The target is the ribonuclease VapC from Verrucomicrobiota, possibly a single domain of it: MVCADSSLLLKLYLREPETPAALAALNNVAGPVIFTPLHRLEIVNAIRRNLASQRIHRRQAQSALQTLRSDLRSGFYLQPPLDWTRVFQRAHQLSRKHARRLLVRSLDLLHVALALELGATEFLTFDDRQKQTASAEGLKVAP

The starting binder is a nanobody, numbered sequentially rather than by an antibody scheme: EVQLVESGGGVVQPGGSLRLSCVASRILSAIQPLAWYRQTPGNQRDWLATIEGLDDTEYADSVKGRFTVSRDNAKNTVYLQMNSLRPEDTALYYCRDEVTGYWGQGTLVTVSS

Co-folded model of the target and the binder:
């Protein structure tokens, strides 16, 4: 199983210069890509914020949401059940271990925590602090 | 690795229609850009059409208005609908992953009386 932070997945739906690298990384992983309620909240909210700030137009936002729904229905994502109490307990452990030194944000820790609780082996992100946190916990990081 | 498999080629009369399919060996995001090319003997592969996302399409002038590329993400399939076929459309047709550069094996279309 592979987990990715929401900002990497967002690049599929709101295209950026890094989108080809995100696609290549996702195509090369061994196993399904995880999608959770946290990913849904962050990605959909980011699309809404981009529309509200006029960084994108309404048609772009509609297309992004339509494509996300299509990927959820096609089986591109695996949507496993999670024990969120255990995820938060692990996120607190990561916070004690990493947050002061690495200045890692709470939501970034939560992504690493859910990856660990699901038994993921690989964590995809462009964020260097999140990479350091995931790598320190034994996850293979890319890109 | 991702492999692409084209199908739906065959023999058709001038003016006829044919639909080609391209299926990937694993489920891809709909954002994955896939393109159709064709090749006649002794020539380079010519780009025909690209689809990115569910409906972001682009066409070569030579096929605009006659060919339509589409995506059925639920079936992990990209199609090329070819209408008003002409003898010059006779070629080997390829699907290509525009991110990785991988090609399918090709499917033969013959337009003849």
């Amino acid at each position: 199983m592979v987990c990715a932070d929401s900002s990497l997945l967002l690049k599929l739906y709101l295209r950026e210069p890094e989108t080809p690298a995100a696609l290549a990384a996702l195509n090369n992983v061994a196993g399904p890509v995880i999608f959770t309620p946290l990913h849904r909240l962050e990605i959909v909210n980011a699309i809404r914020r981009n529309l509200a700030s006029q960084r994108i137009h309404r048609r772009q936002a509609q297309s992004a949401l339509q494509t996300l729904r299509s990927d959820l229905r096609s089986g591109f994502y695996l949507q496993p059940p999670l024990d969120w109490t255990r995820v938060f307990q692990r996120a607190h452990q990561l916070s004690r271990k990493h947050a002061r030194r690495l200045l890692v944000r709470s939501l970034d820790l939560l992504h690493v925590a859910l990856a660990l609780e699901l038994g993921a082996t690989e964590f995809l992100t462009f964020d260097d602090r999140q990479k350091q946190t995931a790598s320190a916990e034994g996850l293979k990081v890319a890109p | 690795e991702v492999q692409l498999v084209e199908s739906g080629g065959g023999v058709v009369q001038p003016g006829g229609s044919l639909r080609l399919s391209c299926v990937a060996s694993r489920i891809l995001s709909a954002i994955q850009p896939l393109a159709w090319y064709r090749q006649t003997p002794g020539n380079q592969r010519d780009w025909l059409a690209t689809i990115e996302g569910l409906d972001d399409t682009e066409y070569a002038d030579s096929v605009k208005g006659r060919f339509t590329v589409s995506r059925d993400n639920a079936k992990n399939t990209v199609y090329l609908q070819m209408n008003s076929l002409r003898p010059e459309d006779t070629a080997l047709y390829y699907c290509r992953d525009e991110v990785t550069g991988y090609w399918g094996q090709g499917t033969l279309v013959t337009v003849s009386s």

The site combines a hydrophobic patch, formed by the target's L12, L23 and F76, with polar residues such as R15, N27, S70 and D71. The nanobody covers the patch with CDR1, while CDR2, CDR3 and framework residue N73 also make contact. All structures and binding effects here are computed, and only experiments could confirm them. Each candidate carries one or more substitutions and is compared with the incumbent, the best design so far.

What does S29P do in CDR1, where the serine hydrogen-bonds to the target's D71 and rests against F76? Predicted affinity is higher, and this candidate becomes the incumbent. Proline gives up the hydrogen bond but stays against F76, and the binder's T100 gains contact with target N27. The ring may suit the hydrophobic patch, or it may steady the loop by restricting its backbone.

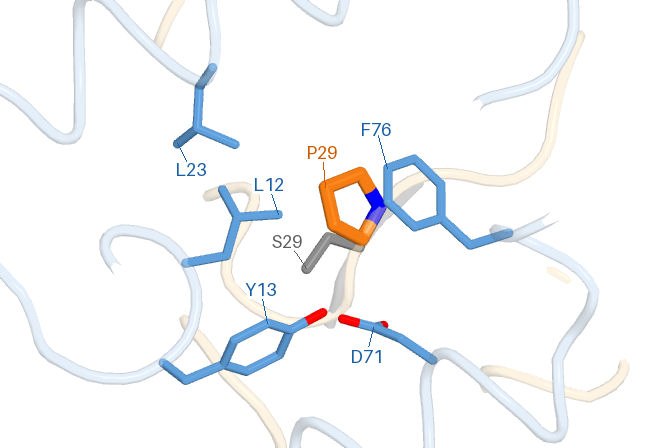
S29P near target L12, L23, D71 and F76, with the old side chain in gray, the new one in orange and target residues in blue. Dashes in these pictures mark polar contacts in a single prediction; the text counts only contacts that most of the models share.

How does T100S fare in CDR3, where the threonine lies against target N27? Predicted binding is unchanged, so threonine stays. Serine, a methyl group smaller, makes no lasting contact, while the binder's R26 regains a hydrogen bond to the backbone of target V29. Either the threonine contact is worth little or the two changes offset each other.

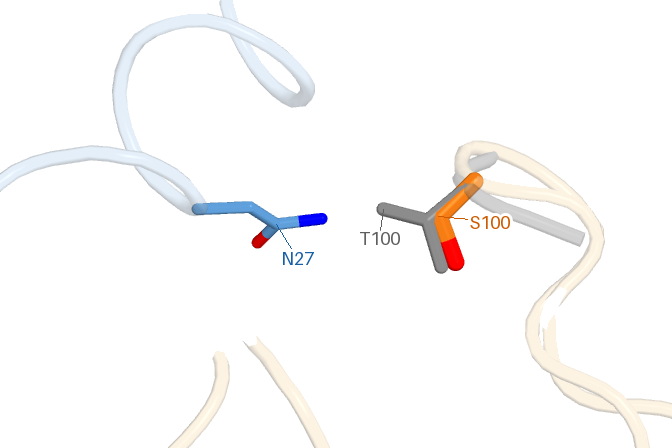
T100S beside target N27.

What about R26K in CDR1? The arginine hydrogen-bonds to the backbone of target L26 and N27 and also leans on N27. The candidate comes out level in the prediction and is set aside. Lysine keeps those bonds and reaches the backbone of target V29 too, while the binder's V2 meets N27. Either positive side chain seems able to serve the backbone carbonyls near this helix end.

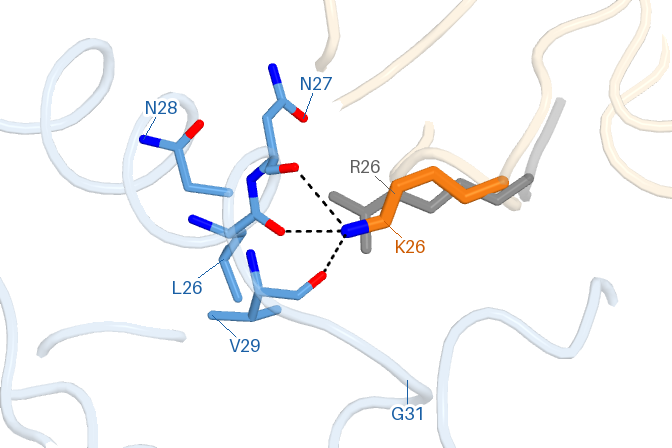
R26K with target L26, N27 and V29.

What happens with R26L+L54H, which replaces that arginine along with a CDR2 leucine resting on target Q66 and S70? The modelled interface deteriorates, and the incumbent stands. The new leucine cannot donate side-chain hydrogen bonds and only grazes N27, while the histidine finds no stable contact. Either loss could be responsible.

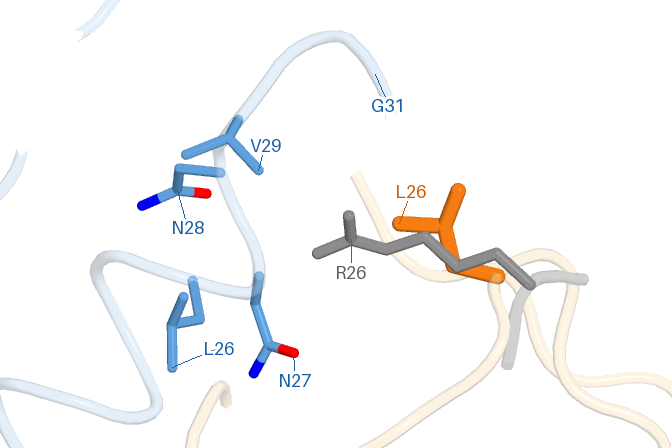
R26L with target L26, N27 and V29.

How does I31V affect CDR1, where the isoleucine sits against target L12 and L23? Predicted affinity is about the same, so isoleucine remains. Valine keeps both contacts and also touches R15, suggesting that either branched hydrophobic residue fits here.

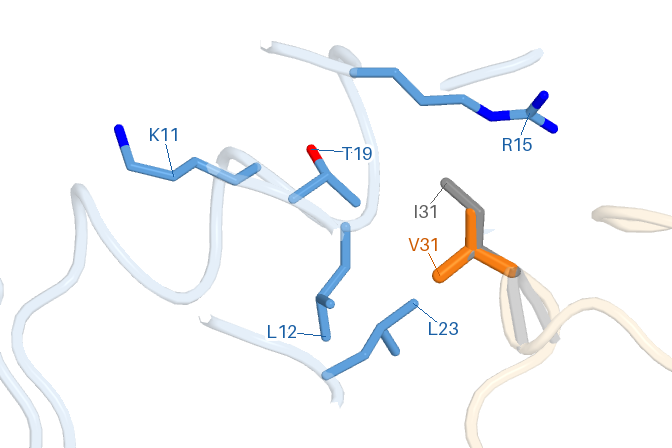
I31V among target L12, R15 and L23.

What if R26M puts a flexible, uncharged chain in place of the arginine that bonds to the target's backbone? The prediction shows no real change, and the incumbent is kept. Methionine merely brushes target L26 and N27. Elsewhere, the binder's N73 gains a hydrogen bond to D71 and its L54 loses Q66. The arginine's bonds therefore look dispensable, which casts suspicion on L54H in the earlier pair without proving it responsible.

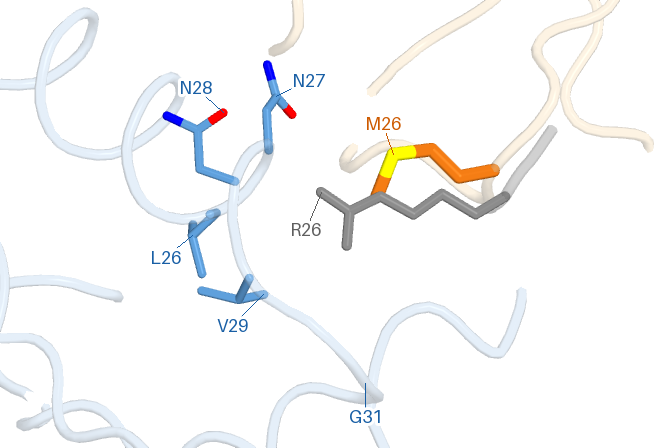
R26M near target L26, N27 and V29.

Where does R26E+P29I+D97L lead? It replaces the same arginine, the proline on target F76, and a CDR3 aspartate that hardly reaches target N27. This candidate falls far behind in the prediction and is dropped. No reliable binding arrangement emerges, so there are no new contacts to interpret. A negative charge facing carbonyls and the loss of proline's rigidity are plausible causes, but none of the substitutions is isolated.

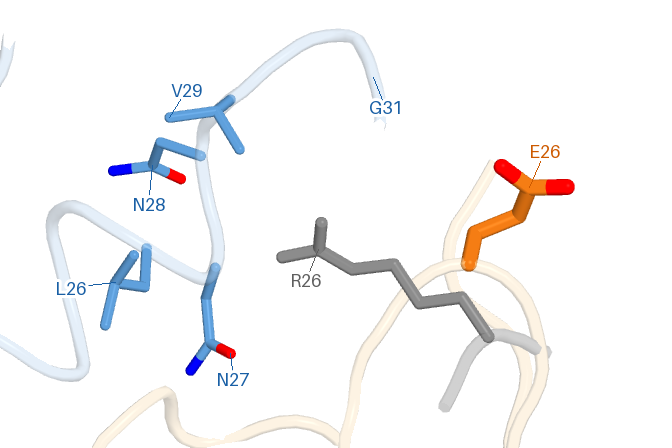
R26E near target L26, N27 and V29, with the variant laid onto the earlier design's pose.

What does P29W do on its own to the position resting on target F76? Predicted binding is sharply reduced, and proline stays. Again the nanobody cannot be placed with confidence. Since both serine and proline are accommodated, tryptophan is probably too bulky for the space or distorts the loop.

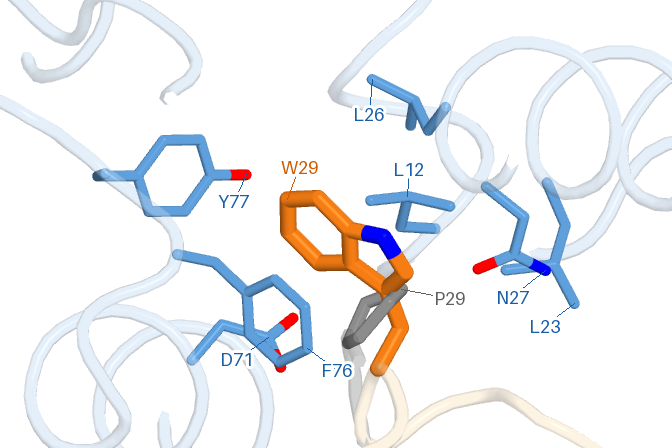
P29W amid target L12, L23, D71 and F76.

How about I27R, at a CDR1 isoleucine lying across target S74, G75 and F76? The modelled interface neither improves nor deteriorates, so isoleucine is retained. Arginine covers the same residues, presumably with its aliphatic stem, and adds a hydrogen bond to the S74 backbone. The cost of partly shielding a charge from water may cancel that gain.

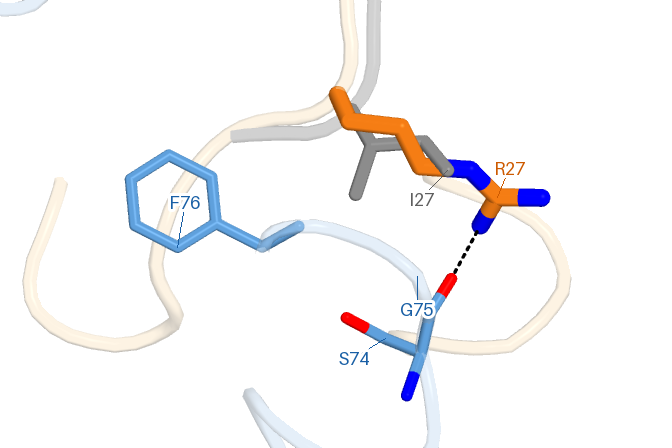
I27R against target S74, G75 and F76.

What comes of R26Y+L54I+V99I? Alongside the backbone-binding arginine and the leucine on Q66 and S70, it changes a CDR3 valine touching target L23 and A24. Predicted affinity is lower, and the candidate is discarded. Tyrosine hydrogen-bonds to N27 in place of the backbone bonds, I54 holds Q66 but loses S70, and I99 extends to target P20. The losses at binder positions 26 and 54 may outweigh the added packing, though their shares are unknown.

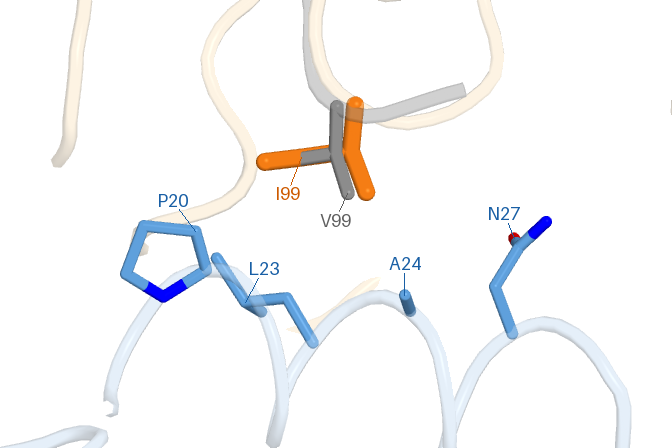
V99I with target P20, L23 and A24.

And R26K+E52I+V99I? Here the arginine and valine change together with a CDR2 glutamate that packs against target R15 and forms a salt bridge with it. The candidate comes out ahead in the prediction, and all three substitutions carry forward. Lysine bonds to the backbone of target L26, N27 and V29, I52 lies against R15 without the salt bridge, and I99 again reaches P20. The binder's N73 also gains hydrogen bonds to D71 and the S70 backbone. Because R26K alone makes little difference, the isoleucines' nonpolar packing is a plausible explanation, but neither can be credited individually.

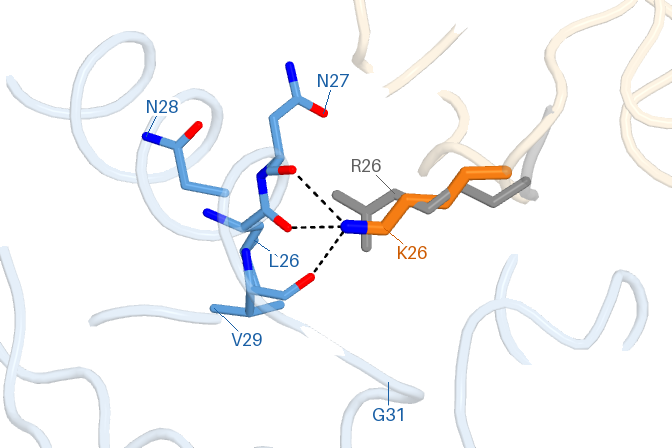
R26K beside target L26, N27 and V29.

What is the effect of E58K+D97N, at a CDR2 glutamate with no persistent target contact and the aspartate just grazing N27? Predicted binding is improved, giving a new incumbent. N97 hydrogen-bonds to target N27, as does the binder's Q32, and V2 moves against it. Asparagine can both donate and accept hydrogen bonds, which suits an amide partner. K58 makes no steady contact, although the pair's shift in charge could also matter.

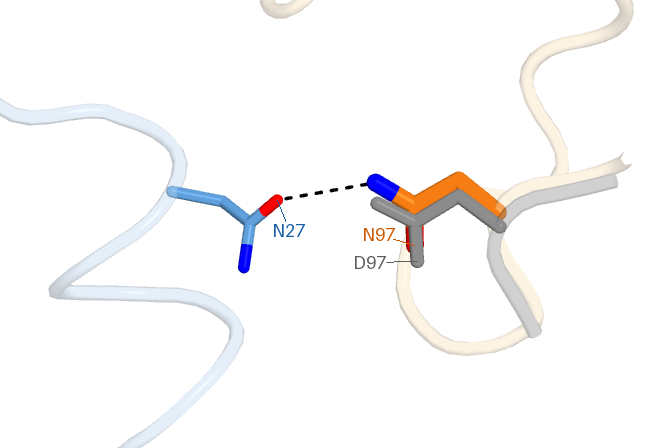
D97N next to target N27.

What follows when N97S changes the asparagine now bonded to target N27? The candidate comes out behind in the prediction, so asparagine stays. Serine has no stable contact and is probably too short to reach. This supports a real role for the hydrogen bond at position 97.

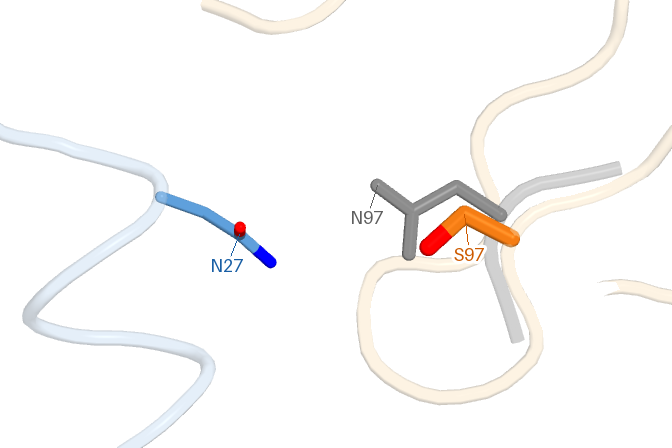
N97S next to target N27.

How does an aromatic ring do in L54F, replacing the leucine on target Q66 and S70? Predicted affinity holds steady, and leucine is kept. Phenylalanine touches S70 but not Q66, and the binder's N73 loses its bond to the S70 backbone. The larger ring may compensate through broader packing on S70.

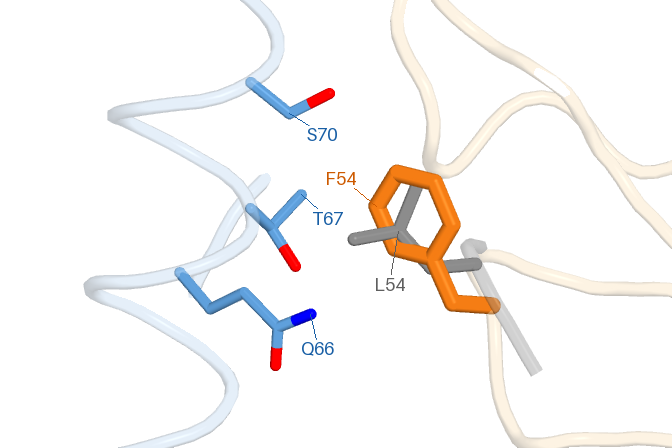
L54F by target Q66, T67 and S70.

What does Q32M+L54F+N97D do, changing that leucine along with the glutamine and asparagine that hydrogen-bond to target N27? The modelled interface deteriorates, leaving the incumbent in place. Methionine trades its predecessor's hydrogen bond for packing on L23 and N27, D97 still bonds to N27, and F54 behaves as before. With L54F neutral alone, the likelier causes are the loss of the Q32 amide, the negative charge at 97, or both.

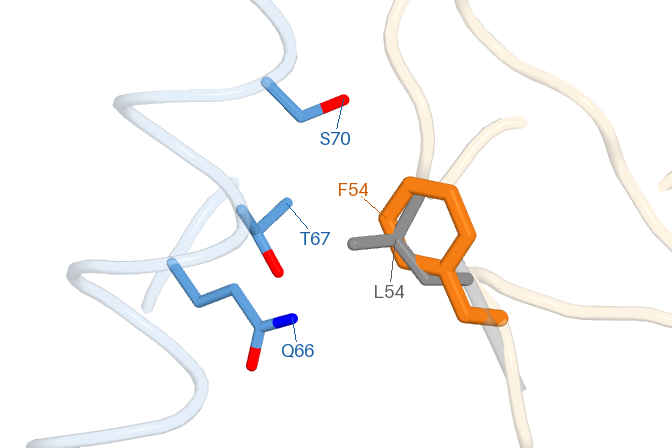
L54F near target Q66, T67 and S70.

The best design overall carries R26K+S29P+E52I+E58K+D97N+V99I. Its predicted binding is far better than that of the starting nanobody, and its interface is modelled with confidence.

Its sequence is: EVQLVESGGGVVQPGGSLRLSCVASKILPAIQPLAWYRQTPGNQRDWLATIIGLDDTKYADSVKGRFTVSRDNAKNTVYLQMNSLRPEDTALYYCRNEITGYWGQGTLVTVSS

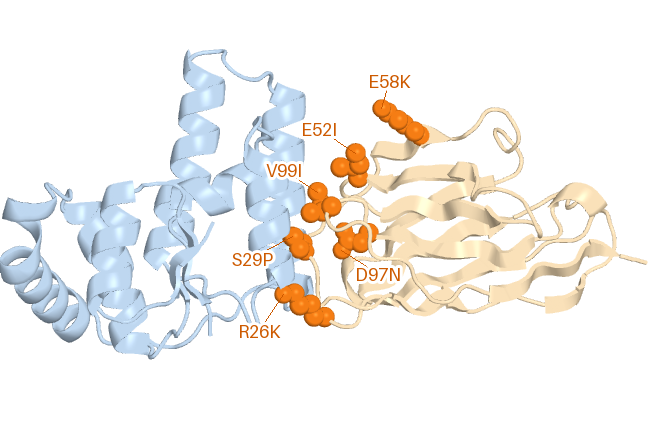
The final complex, with the target in pale blue, the binder in pale orange and side chains that differ from the start as orange spheres.

For this target, the predictions favor compact nonpolar side chains on the L12, L23 and F76 patch: proline at binder position 29 and isoleucine or valine at 31. Position 27 accepts isoleucine or arginine. Around target N27 they favor amides, with asparagine at 97 and, less certainly, glutamine at 32. Lysine or arginine at 26 bonds to the nearby target backbone, though methionine does about as well.

On the flanks, the favored design has I99 over target P20, L23 and A24, and I52 against R15, which forms a salt bridge with the binder's D56. Leucine or phenylalanine at 54 covers S70, while the binder's A30 backbone and N73 supply hydrogen bonds around D71. The clearest things to avoid are a bulky residue such as tryptophan at 29 and a short one such as serine at 97. Glutamate at 26 and histidine or isoleucine at 54 are also suspect, but they appear only in combination with other substitutions.